The starting design is a 115-residue nanobody modelled against the tRNA-binding domain of the phenylalanine–tRNA ligase beta subunit from Parasynechococcus marenigrum.

Target sequence: SARAKGVVVGFVKDREKHPNADKLSVCQVDIGSEESIQIVCGAKNVRAGLHVPVAMVGAELPAVNLTIKSGELRGVSSNGMICSLSELGLATESDGIAELDALTDELPALGAPVA

Starting nanobody: QLQLVESGGGLVQAGGSMRLSCAASRNVRVYTVGWHRQAPGKQRELVAKIKYSRTEYADSVKGRFTISRDNTKNTVYLQMNSLKVEDTAVYYCAATLESYAPDYWGQGTQVTVSS

Backbone model:
Amino acid sequence: SARAKGVVVGFVKDREKHPNADKLSVCQVDIGSEESIQIVCGAKNVRAGLHVPVAMVGAELPAVNLTIKSGELRGVSSNGMICSLSELGLATESDGIAELDALTDELPALGAPVA
Amino acid sequence: QLQLVESGGGLVQAGGSMRLSCAASRNVRVYTVGWHRQAPGKQRELVAKIKYSRTEYADSVKGRFTISRDNTKNTVYLQMNSLKVEDTAVYYCAATLESYAPDYWGQGTQVTVSS
Repeated sequence: SARAKGVVVGFVKDREKHPNADKLSVCQVDIGSEESIQIVCGAKNVRAGLHVPVAMVGAELPAVNLTIKSGELRGVSSNGMICSLSELGLATESDGIAELDALTDELPALGAPVA
Repeated sequence: QLQLVESGGGLVQAGGSMRLSCAASRNVRVYTVGWHRQAPGKQRELVAKIKYSRTEYADSVKGRFTISRDNTKNTVYLQMNSLKVEDTAVYYCAATLESYAPDYWGQGTQVTVSS
């Protein structure tokens, strides 16, 4: 089966409640570039301080049949996806986004490939 | 894009049973798939949802409705027993990924419960 492509290590620098949707968060995510990318995320466990897998725009996620695009969600732009293990095809089941901090003692550099 | 098509609605007498089907165009194993309903003049409400083997129901339908999934057919079912006139509504299937905010919705199927 096809592997996920375009997924890198990111760090959630900031998380705020989405202004127009109670269950969404607006996150500022550092992937090792000069500027953070803004990502809208629906996971209950997303919070500042996490290292997470980030599917960049153009990433291909065969486990869920998605190619990640820039978009606007309830009036707020989103330029990536913070992923769970099951969405990456790395687990049969998972809850919430993958917290890389809990999965490894040796985190790769920001922007390094995850899968 | 993921497409959802509901079927199985129609007219049924109070106390009767009916099964709704939600056929997905692709595997939805990782998605949360839910049934929602909207009665005339009311807001759309969640009826039941399923992710993996976990299910959740609105209080008004607990014990009467059962949500289930057949991943080999990419289909989610809602078995509705002991139907009441107040269950009359358009029933919609929806699928979401917790981490990726866009939702996918079917066009709905009418359920009418007569006394």

Every structure and binding verdict here comes from computation, not experiment. Numbering is sequential along each chain and follows no antibody scheme.

In the binder's CDR1, R26 rests on target N65, V30 lies against target V64 and S86, and R29 and Y31 hydrogen-bond to the target backbone. In CDR2, Y52 meets target S86, E93 and S94, while R54 pairs with target D95. In CDR3, E98 and S99 supply hydrogen bonds, and L97, Y100 and A101 cover hydrophobic target side chains. This design is the first lead, and all substitutions are in the binder.

## Step 1: V30L

V30L is predicted to weaken binding severely. Valine fits against target V64 and S86, whereas the leucine variant has no reliable pose. The longer side chain may be hard to accommodate in this sequence background, but no contacts show why.

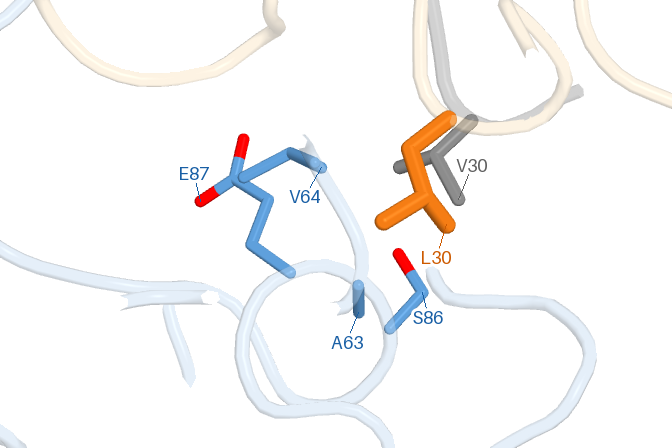
V30L is overlaid on the earlier pose near target V64, S86 and E87, with the old side chain gray, the new one orange and target residues blue. Here and below, any dashes link polar atoms that lie close in one sampled model; only those that persist from model to model count as bonds in the text.

## Step 2: R54D

R54D underperforms the starting design in silico. Arginine forms a salt bridge with target D95, and the variant cannot be placed with confidence. Aspartate would face a like charge, probably turning attraction into repulsion.

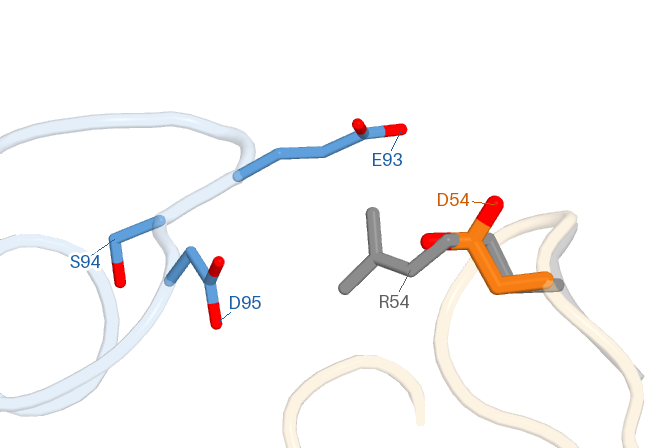
R54D is shown beside target E93, S94 and D95.

## Step 3: R29K+E98D+S99M

Predicted affinity is far lower with R29K+E98D+S99M. In the current lead, R29 bonds to the backbone of target T92, E98 pairs its backbone with target G42 and A43, and S99 bonds to target I82 and E87. No dependable pose remains. Losing the serine hydroxyl may matter, but the substitutions cannot be separated.

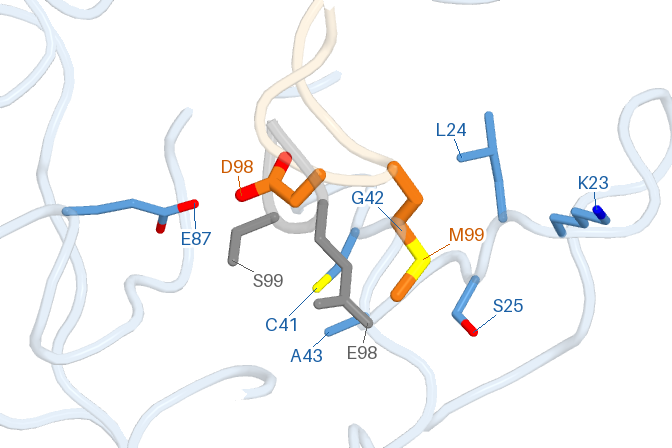
E98D and S99M are overlaid on the earlier pose near target G42, A43 and E87.

## Step 4: A101P

A101P is predicted to strengthen binding and gives the new lead. Like alanine, proline sits against target L24 and L73. Since the partners are unchanged, its ring may fill this hydrophobic spot better or steady CDR3 by restricting the backbone.

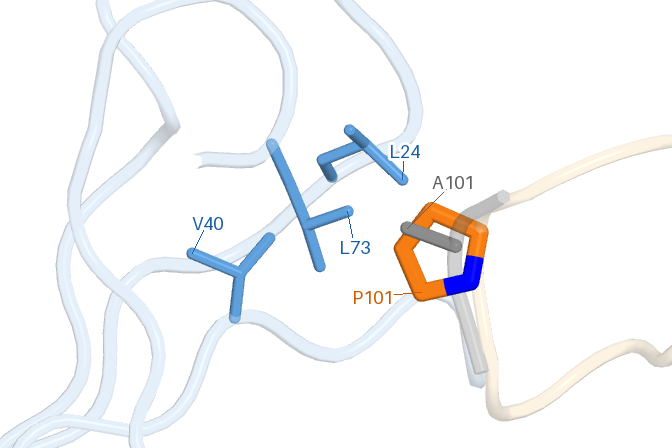
A101P is shown with target L24, V40 and L73.

## Step 5: R29A+V30L+S99N

R29A+V30L+S99N is predicted to be highly damaging. The binding mode becomes uncertain. Alanine cannot offer arginine's side-chain hydrogen bonding near target T92, and asparagine changes the polar group facing target E87. V30L has already done poorly alone, so neither companion can be assigned the loss.

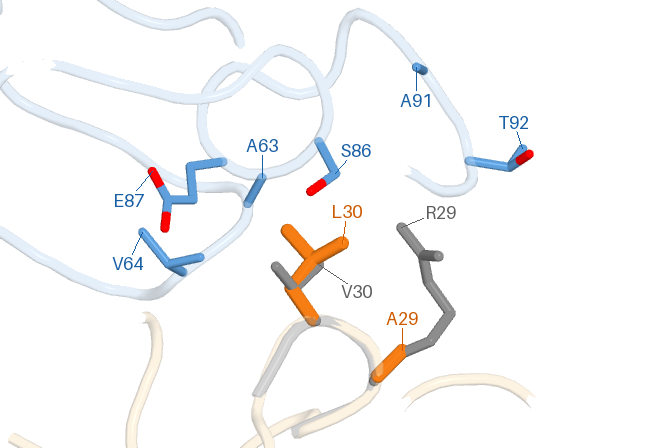
V30L and R29A are overlaid on the earlier pose near target V64, S86 and T92.

## Step 6: L97M

L97M lowers predicted affinity. Methionine keeps leucine's contact with target V64 and also reaches target E87, but binder V30 loses E87 and binder Y100 loses target I68. The longer chain seems to gain its contact at its neighbours' expense.

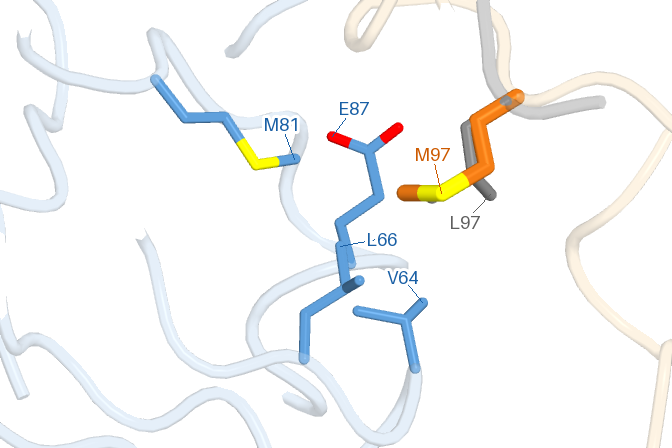
L97M is shown among target V64, L66, M81 and E87.

## Step 7: R54K+Y100K

In silico, R54K+Y100K greatly underperforms the current lead. No trustworthy pose emerges. Lysine preserves the positive charge facing target D95, but at binder position 100 it replaces a ring lying on target L66, I68 and M81. Charge on that hydrophobic patch is a plausible cause, though it is not isolated here.

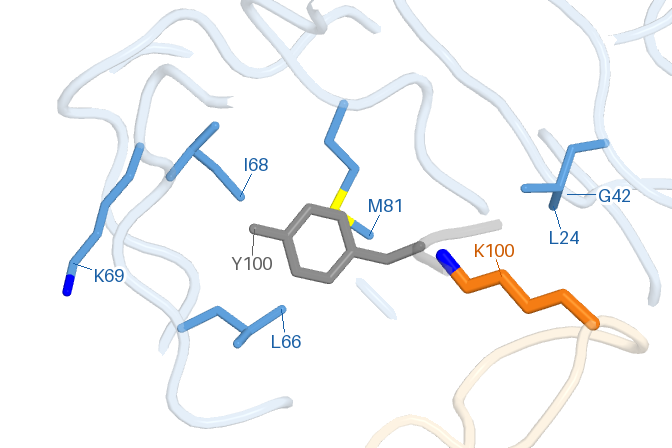
Y100K is overlaid on the earlier pose near target L66, I68 and M81.

## Step 8: V30L+T96S+P102F

V30L+T96S+P102F is predicted to be advantageous, and all three substitutions join A101P in the current lead. Where P102 meets only target L73, phenylalanine spreads across target G71, E72, L73 and S78. Binder Y100 gains a hydrogen bond to the backbone of target K69. L30 keeps target V64 and S86 and trades E87 for A63, while binder position 96 has no lasting contact before or after.

The broad aromatic contact is an attractive explanation, but this step cannot apportion credit. It does show that V30L, so costly alone, can belong to an improved design.

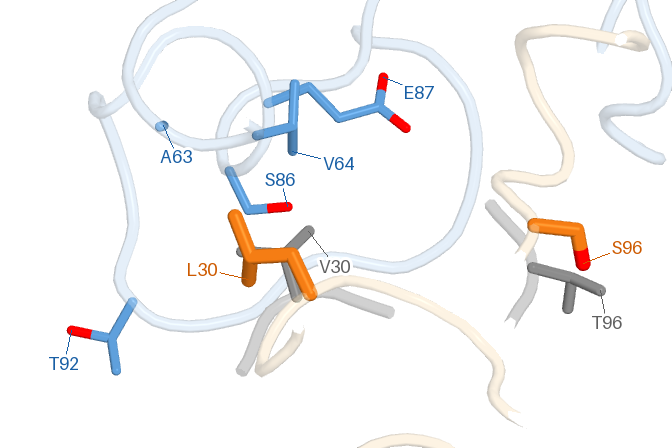
V30L and T96S are shown with target A63, V64, S86 and E87.

## Step 9: P101W

P101W is predicted to weaken binding sharply. Proline now nestles against target L24, V40 and L73. Tryptophan keeps L73 but otherwise shifts to target K69, G71 and S78. Binder Y100 loses target I68 and its K69 bond, and binder Y31 loses its packing against target V64. The indole appears too large for proline's place.

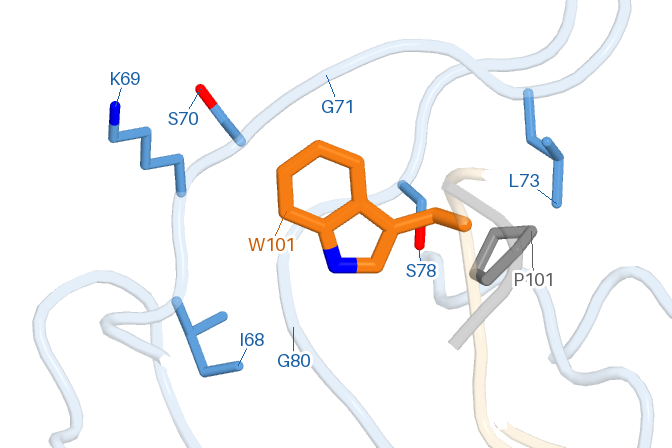
P101W is shown with target K69, G71, L73 and S78.

## Step 10: F102L

F102L is predicted to be tolerated, with little net change, and the current lead keeps phenylalanine. Of the ring's partners, leucine retains only target L73. Binder E98 loses its bond to target A43 and binder P101 loses target V40, but binder D103 gains a salt bridge to target R74. That may compensate, and the aromatic ring does not appear essential.

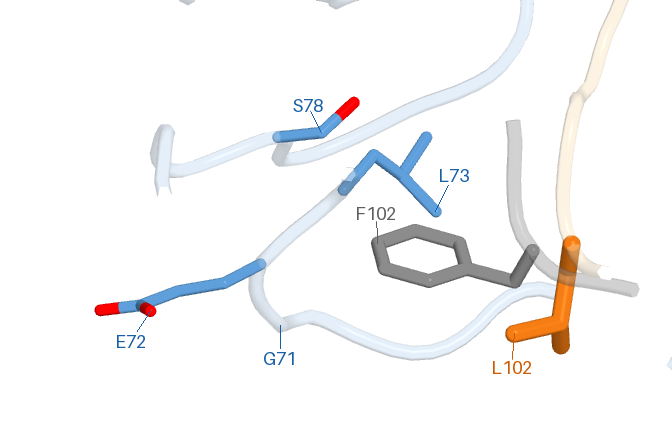
F102L is shown beside target G71, E72, L73 and S78.

## Step 11: R29L+F102Q

Predicted affinity is lower for R29L+F102Q. L29 gives up the hydrogen bond to target T92, and Q102 only grazes target L73. Binder Y100 picks up target L73 but loses I68 and the K69 bond. Binder D103 again pairs with target R74, without rescuing the design. Either the missing arginine or the more polar residue at 102 could be responsible.

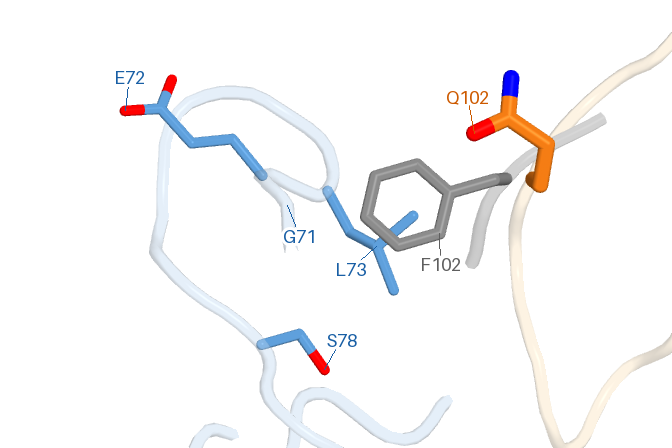
F102Q is shown beside target G71, E72, L73 and S78.

## Step 12: S99K+Y100K

S99K+Y100K is predicted to be severely damaging. It removes both the hydroxyl that bonds to target E87 and the ring covering target L66, I68 and M81, leaving no credible pose. Adjacent long, charged side chains probably fit poorly here, even with a glutamate nearby.

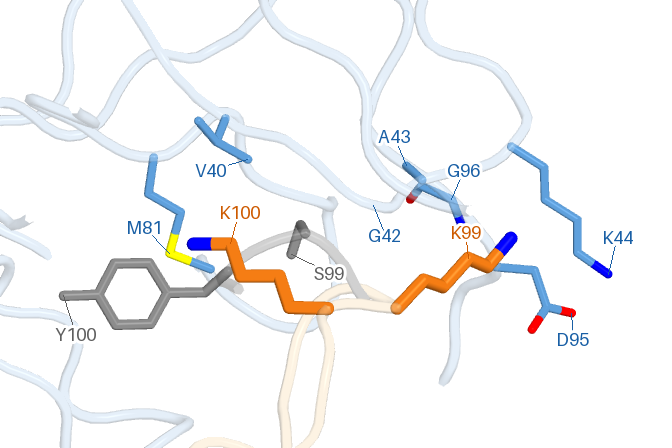
S99K and Y100K are overlaid on the earlier pose near target G42, A43, M81 and D95.

## Step 13: S99T+D103P

S99T+D103P outperforms the current lead in silico, and both substitutions carry forward. Threonine keeps the hydrogen bond to target E87 and adds packing against it, consistent with its extra methyl group. Binder position 103 has no persistent contact in either design, though proline could stiffen CDR3. Either change may supply the gain, which comes despite binder E98 losing its bond to target A43 and binder P101 losing target V40.

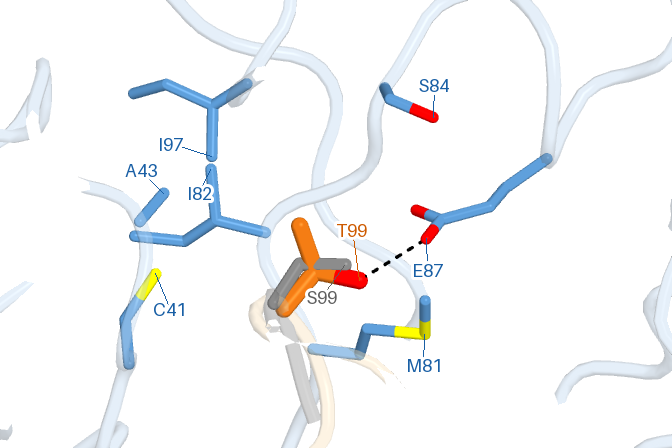
S99T is shown among target M81, I82, S84 and E87.

## Step 14: Y100T

Y100T leaves predicted affinity much lower. Tyrosine spans target L66, I68 and M81 and bonds to the K69 backbone, while threonine reaches only M81. New contacts elsewhere, including a hydrogen bond from binder Y52 to target S86, do not make up the difference. This patch appears to need a large side chain.

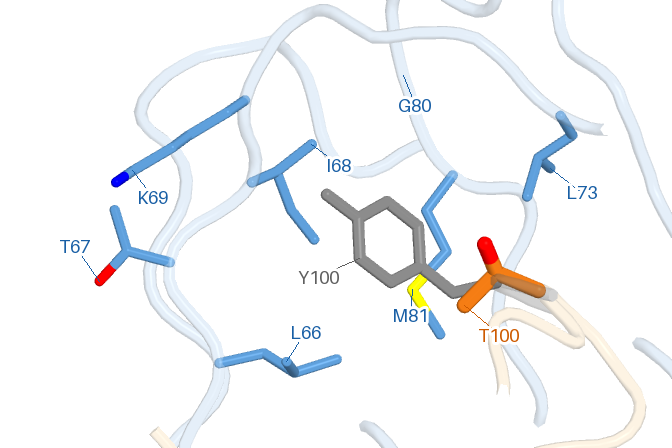
Y100T is shown with target L66, I68, K69 and M81.

## Step 15: R26T+P101V

R26T+P101V underperforms in silico. T26 maintains the contact with target N65. V101 keeps target L73 but exchanges L24 for V40 and C41, and binder T99 gains target M81. Losing proline's constraint or its L24 contact may outweigh these additions, although R26T could contribute.

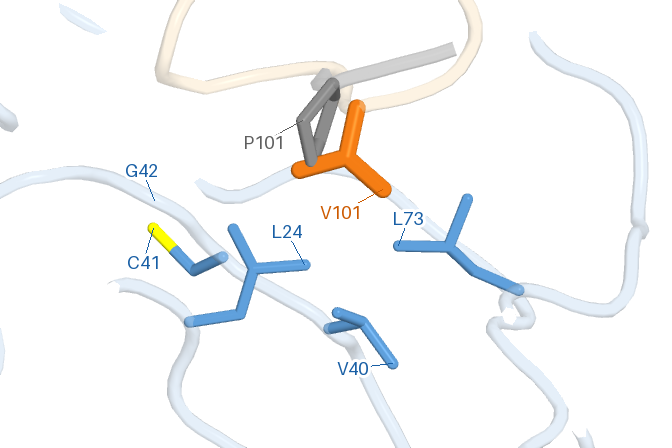
P101V is shown with target L24, V40, C41 and L73.

## Step 16: P101A

The reversion P101A is predicted to weaken binding. Proline's firm contact with target L24 and L73 gives way to glancing contact with those residues and target V40 and G42. This agrees with step 4, favoring proline over alanine in a different background.

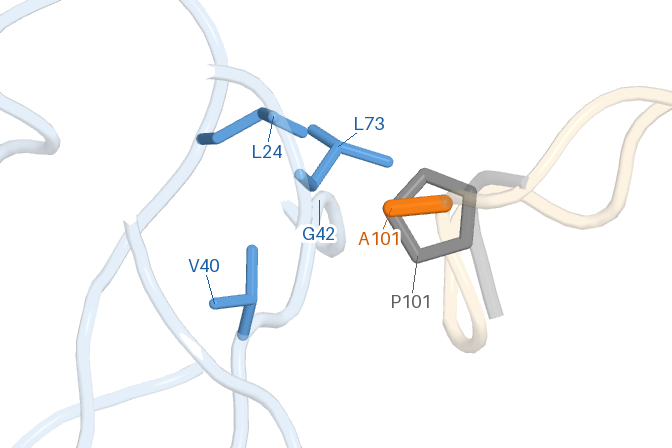
P101A is shown with target L24, V40, G42 and L73.

## Step 17: R26S

R26S leaves predicted affinity essentially unchanged and is not carried forward. Arginine rests on target N65, which serine merely brushes, suggesting that this contact contributes little.

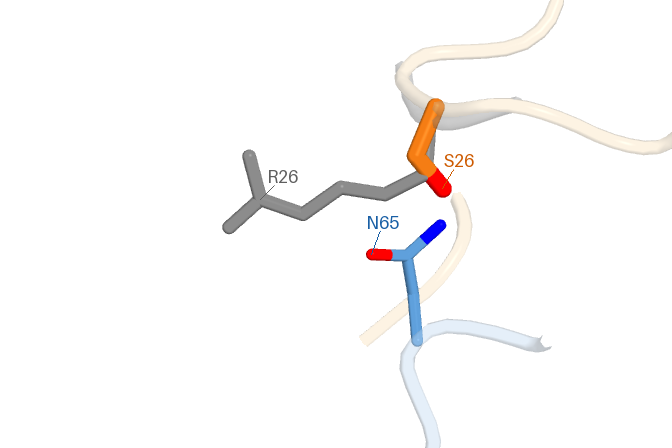
R26S is shown beside target N65.

## The resulting design

The best design comes from step 13 and carries V30L+T96S+S99T+A101P+P102F+D103P. It far outperforms the start in silico, and its interface is modelled with confidence.

Final nanobody: QLQLVESGGGLVQAGGSMRLSCAASRNVRLYTVGWHRQAPGKQRELVAKIKYSRTEYADSVKGRFTISRDNTKNTVYLQMNSLKVEDTAVYYCAASLETYPFPYWGQGTQVTVSS

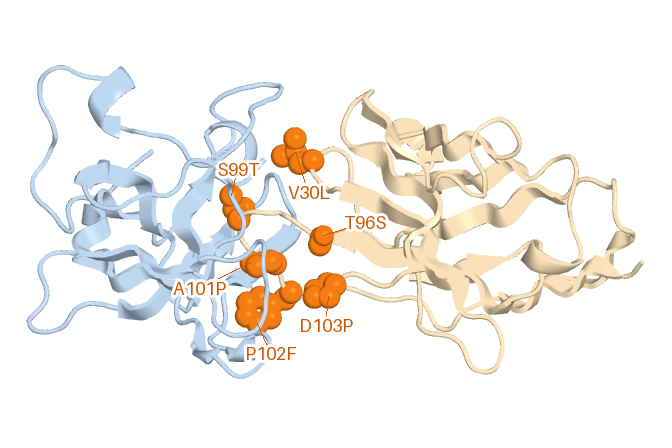
The whole final complex shows the target in pale blue and the binder in pale orange, with side chains that differ from the start as orange spheres.

## What this target wants

The predictions favor a CDR3 that covers the target's hydrophobic strand residues with well-matched side chains. Binder position 100 does best with tyrosine, lying across target L66, I68 and M81 and bonding to the K69 backbone. Position 101 favors compact, rigid proline against target L24 and L73. Position 102 accepts phenylalanine or leucine on target L73, and position 99 suits a small hydroxyl-bearing residue facing target E87.

Around this core, the favored designs keep binder R54 opposite target D95, L97 on target V64, and hydrogen bonds from R29, Y31, Y52 and E98 to the target backbone. Binder position 26 looks permissive. Leucine at 30 is favored only in designs that also carry the changes at 96 and 102, so it should not be transferred alone.

The predictions argue against an acid at binder position 54, methionine at 97, threonine at 100, and tryptophan or alanine at 101. Lysine at 100 and longer side chains at 99 also look unfavorable, although that evidence comes only from combined substitutions.